Biochemist: The target is a YlxP-like protein from Halanaerobium: MIIASCKLKLYLPGLSSLKDKRHIIKSLLQKSKNKFNVAAAELESQDYLQTAVIGVVTVGNDYRYLQSIMDKYLDFIDTFHEFSVDDYEVNISR

The starting design is a 64-residue minibinder: SEDEIFSIVPSLLRYAIFKLGDGVDPKKSKALAAELLDILAEGVTPENIKKAEDAADKFIADNQ

The predicted pose of the binder on its target:
């Protein structure tokens, strides 16, 4: 079994409230879980308006398939206008 | 910190998979990953690390 993980550091400019940020992040997490069948959560910095850290983890038996899922996930993340990716790290290993 | 989460979660998943051997259902392993993330997203504290370790041990016991 192979473990694939992705850490995303997001920048969210122009927000006026943490309520609006939490709505954006909750929507992202739900779409991530639904579209990509992954475990996903907001990690630390929940009280900051400008930044969010998102963790995504999935497992599978095929390295190439998991690499494809991670690539498609990063493409999906780039479709959002509410934030940009400051940094990301993908790890795929047994 | 988030760096700790990305060390601990994969480590506990590998630990559980090693104890169970080959053939662990990917769907069940993903459910464990979700539980571990949810626990540690609350904060990487000694209490939450213990909860995550206990969740991995329960997963092993339930799938042996």
């Amino acid at each position: 079994m192979i473990i694939a993980s992705c850490k995303l550091k997001l920048y969210l400019p122009g927000l006026s409230s943490l309520k609006d940020k939490r709505h954006i992040i909750k929507s992202l997490l739900q779409k991530s879980k639904n579209k990509f069948n992954v475990a996903a959560a907001e990690l630390e910095s929940q009280d900051y308006l400008q930044t969010a850290v998102i963790g995504v983890v999935t497992v599978g038996n095929d390295y190439r398939y998991l690499q494809s899922i991670m690539d498609k996930y990063l493409d999906f993340i780039d479709t959002f206008h509410e934030f940009s990716v400051d940094d990301y790290e993908v790890n795929i290993s047994r | 910190s988030e760096d700790e989460i990305f060390s601990i979660v994969p480590s506990l998943l590998r630990y559980a998979i090693f104890k169970l051997g080959d053939g662990v259902d990917p769907k069940k392993s993903k459910a464990l990953a979700a539980e571990l993330l949810d626990i540690l997203a609350e904060g990487v504290t000694p209490e939450n690390i213990k909860k995550a370790e206990d969740a991995a041990d329960k997963f092993i016991a339930d799938n042996q």

How does it sit on the target?

Structural biologist: Two helices lie against a surface made largely of strands. The first reaches target Ile3, Lys7 and Leu43, while the second covers target Ala39, Val57 and Val59. All structures and binding changes here are computed, with no measurement to confirm them.

Biochemist: Binder Phe6, in the first helix, rests against target Ser5, Cys6, Lys7, Leu43 and Gly55. Is the Phe6Trp mutant predicted to bind more strongly?

Structural biologist: No, it is predicted to bind more weakly, so the start remains the incumbent, our best design so far. Tryptophan keeps those neighbours and adds target Val56 and Val57, but its larger ring may fit this patch less comfortably.

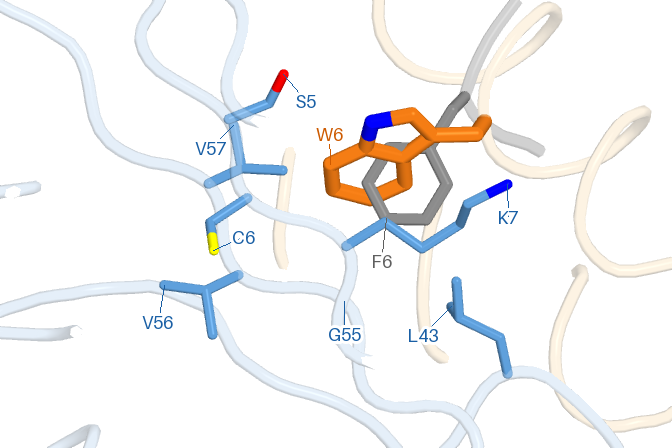
Phe6Trp, with the old side chain gray, the new one orange and target residues, including Lys7, Leu43 and Val57, blue. Each close-up shows one of several predicted models, with close polar atoms joined by dashes; the discussion ignores those that don't recur across predictions.

Biochemist: In the second helix, binder Leu37 touches target Ala39, Ala40 and Val57. Should Leu37Phe be considered a downgrade?

Structural biologist: Yes, a predicted downgrade, and leucine stays. The ring loses target Ala40 and spreads to Ala41, Leu43, Gly55 and Val56. It is probably too bulky to settle where leucine does; touching more residues need not mean fitting better.

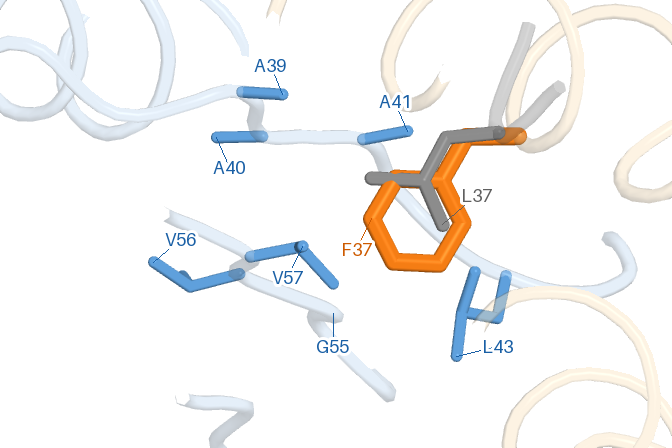
Leu37Phe among target Ala39, Ala40, Leu43 and Val57.

Biochemist: The backbone of binder Ala41 hydrogen-bonds to target Gln46. Is Ala41Leu expected to be a better binder than the incumbent?

Structural biologist: No, a far poorer one in the prediction, so it is dropped. The mutant cannot be placed reliably on the target, leaving its contacts unknown. There may simply be too little room for leucine.

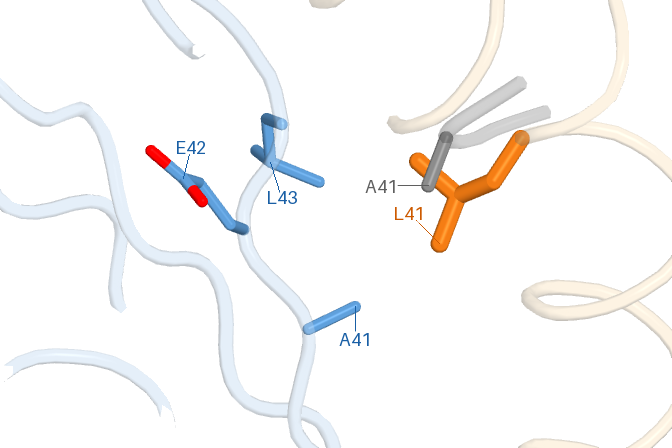
Binder mutation Ala41Leu beside the target's Ala41, Glu42 and Leu43.

Biochemist: Binder Leu13 lies against target Ile3. What verdict would you give Leu13Arg?

Structural biologist: Very unfavourable: predicted binding drops sharply, and we keep leucine. No trustworthy arrangement of the complex emerges here either. My inference is that a charged group is costly against this hydrophobic spot, where it would shed water without gaining a partner.

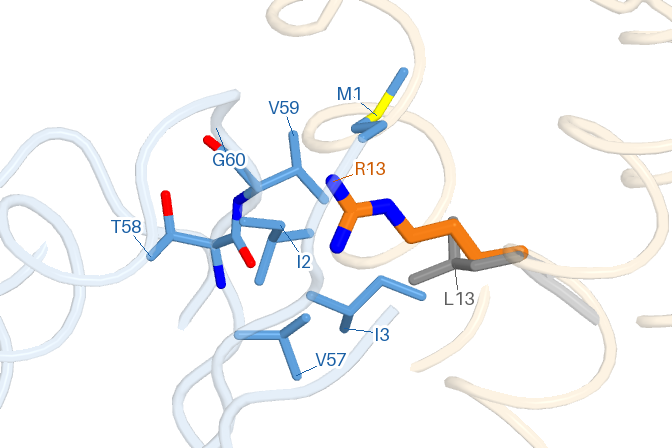
Leu13Arg laid onto the earlier design's pose, near target Met1, Ile3, Val57 and Val59.

Biochemist: Binder Glu2 touches target Lys7, Leu43 and Val53, forms a salt bridge with Lys9 and sits near Glu44. With Glu2Ala, do we lose predicted affinity?

Structural biologist: No, the computed affinity rises greatly, and this becomes the incumbent. Ala2 nestles against target Leu43 and Glu44, and its backbone hydrogen-bonds to Glu44, as that of binder Ser1 no longer does. Removing the repulsion between two glutamates plausibly outweighs losing the salt bridge.

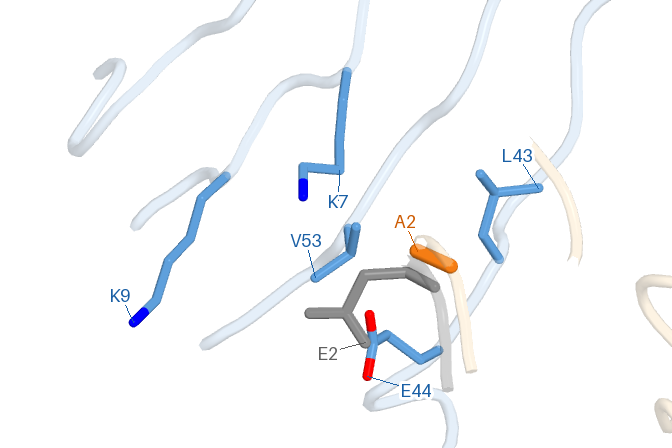
Glu2Ala with target Lys7, Lys9, Leu43 and Glu44.

Biochemist: Binder Arg14 contacts target Ile3 and Arg94, with hydrogen bonds to Ser93 and the Arg94 backbone. Does Arg14Asp help, hurt or make no difference?

Structural biologist: It hurts predicted binding, so arginine stays. Aspartate retains only the contact with target Ile3. The lost hydrogen bonds might matter, but so might placing a negative charge near the end of the target chain.

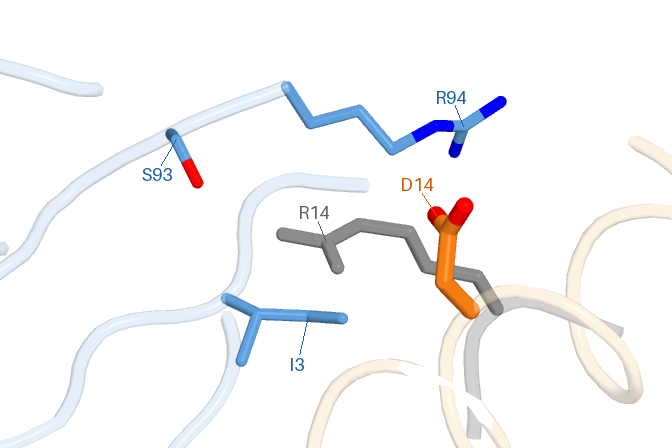
Arg14Asp near target Ile3, Ser93 and Arg94.

Biochemist: Binder Phe6 still sits on target Ser5, Cys6, Lys7, Leu43 and Gly55. Is Phe6Met predicted to bind more tightly?

Structural biologist: Yes, modelled binding is stronger, and Met6 joins Ala2 in the incumbent. It keeps all those contacts except target Cys6, although binder Asp3 now lies near the like-charged target Glu89. Given the tryptophan result, a slimmer, flexible chain seems to suit this strand surface better than a rigid ring.

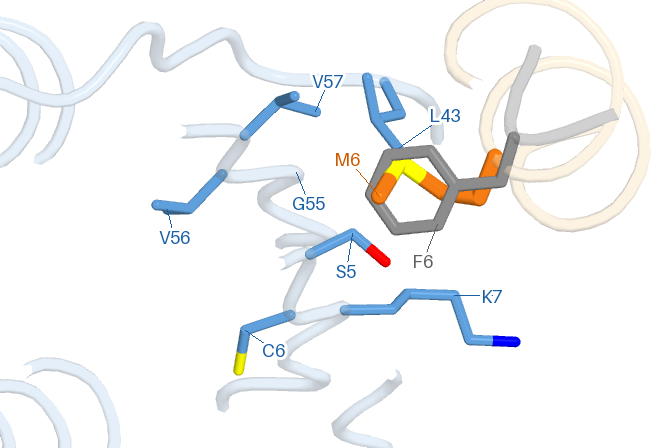
Phe6Met against target Ser5, Lys7, Leu43 and Gly55.

Biochemist: Binder Arg14 has its hydrogen bonds to target Ser93 and Arg94, and binder Pro26 touches target Met1. Is Arg14Ser/Pro26Ser a step down?

Structural biologist: No, essentially a lateral move in the prediction, and neither is kept. Ser14 only grazes target Ile3 and Arg94, and Ser26 only grazes target Met1 and Val59. Unless the mutations offset each other, arginine's hydrogen bonds look dispensable, which points to charge as aspartate's problem.

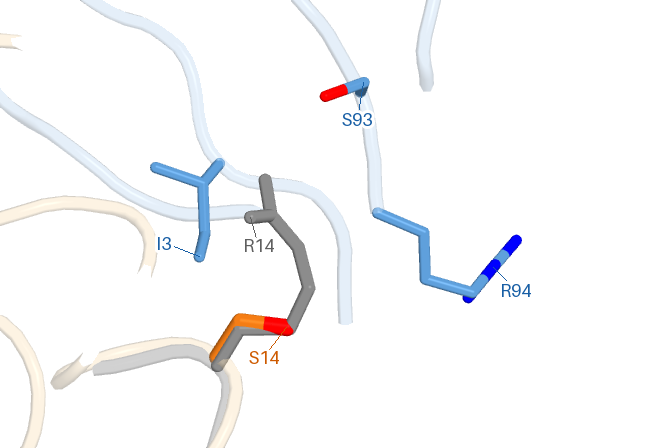
Arg14Ser beside target Ile3, Ser93 and Arg94.

Biochemist: Asp25, in a binder loop, hardly reaches target Met1. Does Asp25Leu make a better predicted binder?

Structural biologist: No, they are computed to be on par, so the incumbent stands. Leucine is just as marginal against target Met1, and presumably has little surface to bury itself against.

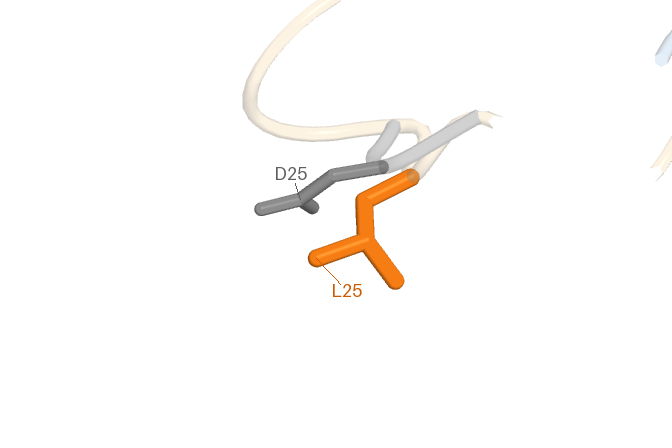
Asp25Leu, with no target residue close enough to be drawn.

Biochemist: Binder Lys30 hydrogen-bonds to target Asn37 and touches Val38, while binder Ala34 meets target Ala39. What is the verdict on Lys30Ile/Ala34Gln?

Structural biologist: Favourable: predicted binding goes up, and both are carried forward. Ile30 lies across target Asn37, Val38, Ala39 and Val59. Gln34 keeps target Ala39 and hydrogen-bonds to the Ala40 backbone, and binder Leu37 gains target Ala41. Better hydrophobic packing and the new bond could each contribute, but I cannot divide the credit.

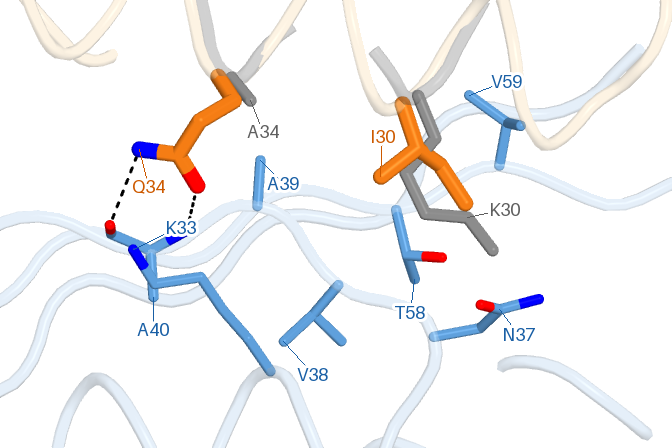
Lys30Ile/Ala34Gln with target Asn37, Val38, Ala39, Ala40 and Val59.

Biochemist: Binder Leu37 now covers target Ala39, Ala40, Ala41 and Val57, and binder Arg14 still reaches target Ile3, Ser93 and Arg94. Is Arg14Glu/Leu37Ser expected to cost affinity?

Structural biologist: Yes, predicted affinity falls, and the pair is set aside. Glu14 only brushes target Ile3 and Arg94, and Ser37 scarcely reaches target Ala41. Uncovering that hydrophobic patch is one likely cause, and another acid at position 14 is a second; either or both could be responsible.

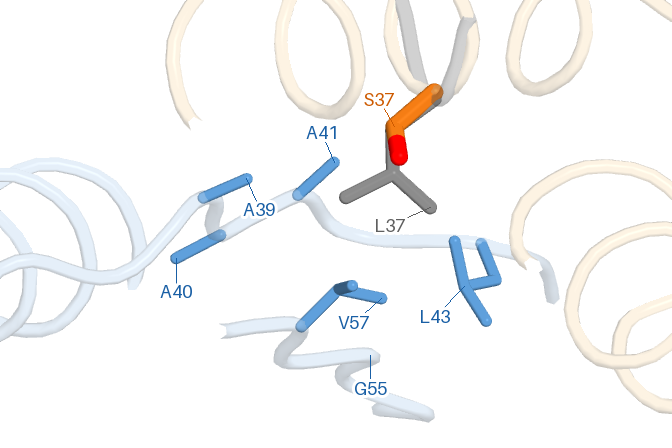
Leu37Ser near target Ala39, Ala40, Ala41 and Val57.

Biochemist: Binder Pro26 leans on target Met1 alone. How would you rate Pro26Phe?

Structural biologist: Neutral for predicted binding, so proline stays. Phenylalanine keeps target Met1 and extends to Val59, Gly60 and Asn61. The contacts do not explain why that wider reach brings no gain.

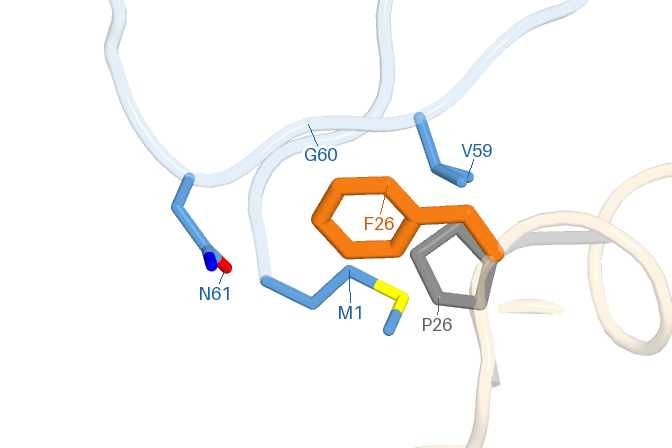
Pro26Phe with target Met1, Val59, Gly60 and Asn61.

Biochemist: Binder Ile17 touches target Met1, and binder Gln34 meets target Ala39 and bonds to the Ala40 backbone. Is Ile17Leu/Gln34Met predicted to bind more strongly?

Structural biologist: No, modelled binding is comparable, and the incumbent is unchanged. Leu17 still touches target Met1, while Met34 lies against target Ala39 and Ala40 without the hydrogen bond. Nonpolar contact may be standing in for that bond.

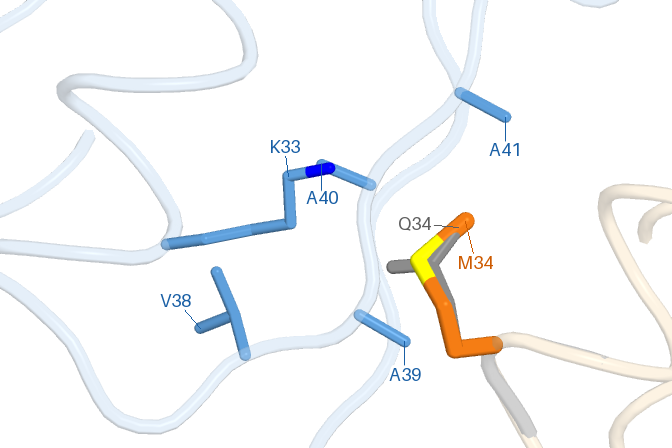
Gln34Met beside target Lys33, Ala39 and Ala40.

Biochemist: Binder Ile5 rests on target Leu43. Would Ile5Lys count as a downgrade?

Structural biologist: Yes, it is predicted to be one, so isoleucine remains. Lysine still touches target Leu43 and even hydrogen-bonds to its backbone, but binder Leu37 loses target Val57. Perhaps the binder shifts, and a bond that must compete with water fails to repay the poorer hydrophobic fit.

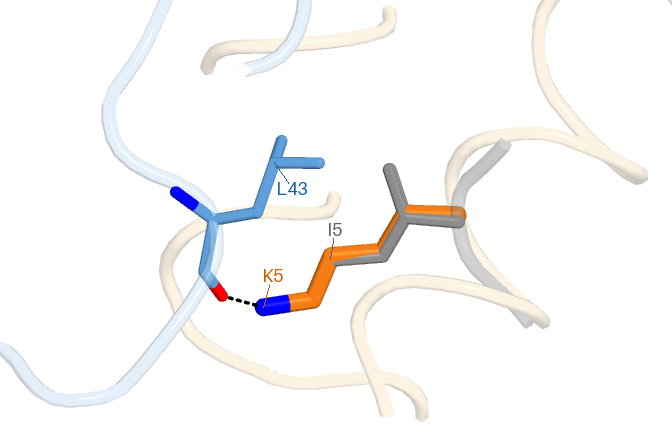
Ile5Lys next to target Leu43.

Biochemist: Binder Ile30 spans target Asn37, Val38, Ala39 and Val59. Is the Ile30Thr version predicted to outdo the incumbent?

Structural biologist: No, their computed binding is on par, and Ile30 stays. Threonine keeps target Val38 and Ala39 and hydrogen-bonds to the Val59 backbone. Binder Pro10, Pro26 and Gln34 pick up target Ile3, Gly60 and Lys33 respectively, while binder Leu37 loses target Ala41. Threonine branches like isoleucine, which may let it fill a similar role.

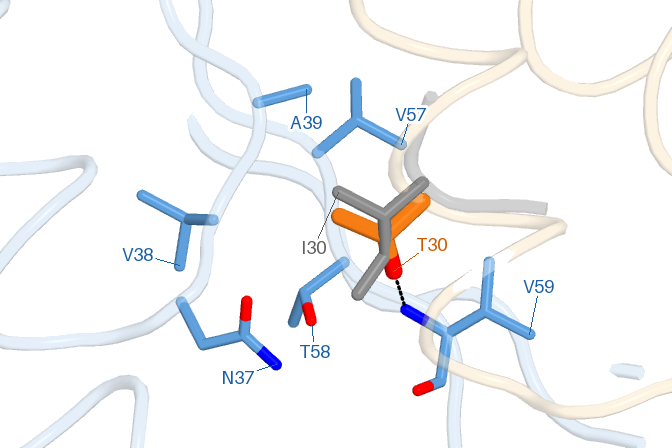
Ile30Thr among target Asn37, Val38, Ala39 and Val59.

Biochemist: Binder Asp3 forms a salt bridge with target Lys7 near Glu89, and binder Asp22 hydrogen-bonds to the backbone of target Met1. With Asp3Lys/Asp22Ile, do we lose predicted affinity?

Structural biologist: No, it is expected to hold level, and neither mutation is adopted. Lys3 only skims target Lys7, and Ile22 has no consistent target contact. Relief from repulsion by target Glu89 might balance the losses, or these polar interactions may be worth little.

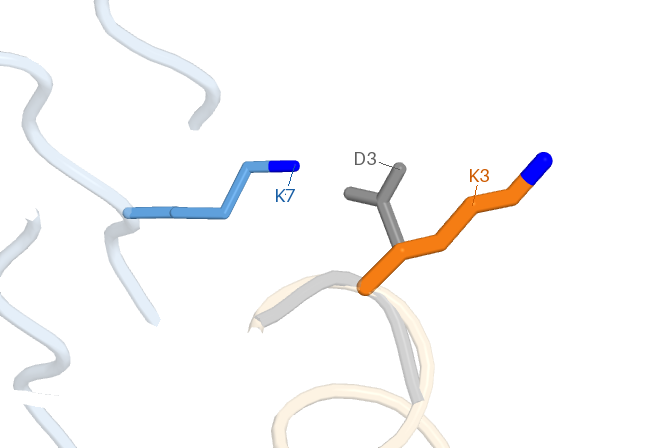
Asp3Lys beside target Lys7.

Biochemist: Which design comes out on top?

Structural biologist: Glu2Ala/Phe6Met/Lys30Ile/Ala34Gln, which is predicted to bind far better than the start and has a confidently modelled interface. Its sequence is: SADEIMSIVPSLLRYAIFKLGDGVDPKKSIALAQELLDILAEGVTPENIKKAEDAADKFIADNQ

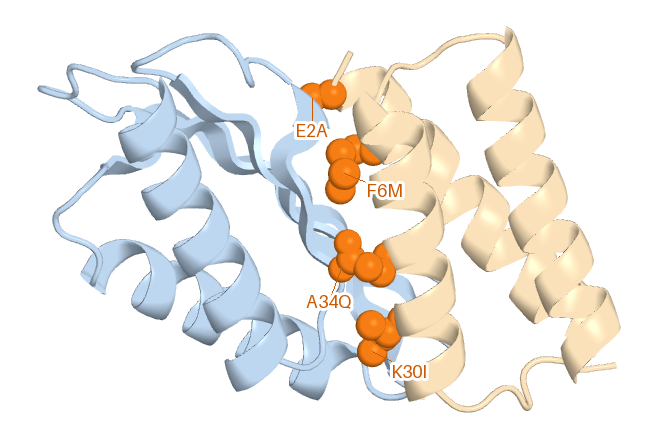
The whole final complex, target pale blue and binder pale orange, with the side chains of Glu2Ala/Phe6Met/Lys30Ile/Ala34Gln as orange spheres.

Biochemist: So what does this target want from a binder?

Structural biologist: The predictions favor moderately sized hydrophobic side chains against its strands. On the binder's first helix, that means Ile5 and a flexible Met6 around target Leu43, Leu13 on target Ile3, and a small, uncharged residue at position 2 beside target Glu44. On the second, they favor Leu37 over the target's alanine stretch and Val57, with position 41 kept small. Binder Ile30 and Gln34 do well together, though threonine at 30 or methionine at 34 appears tolerable.

They argue against aromatic bulk at binder positions 6 and 37, leucine at 41, positive charge at 5 and 13, and acids at 2 and 14. The mutations at 3, 17, 22, 25 and 26 make little apparent difference. Overall, the predictions favor a comfortable fit and compatible charges over simply adding contacts or hydrogen bonds.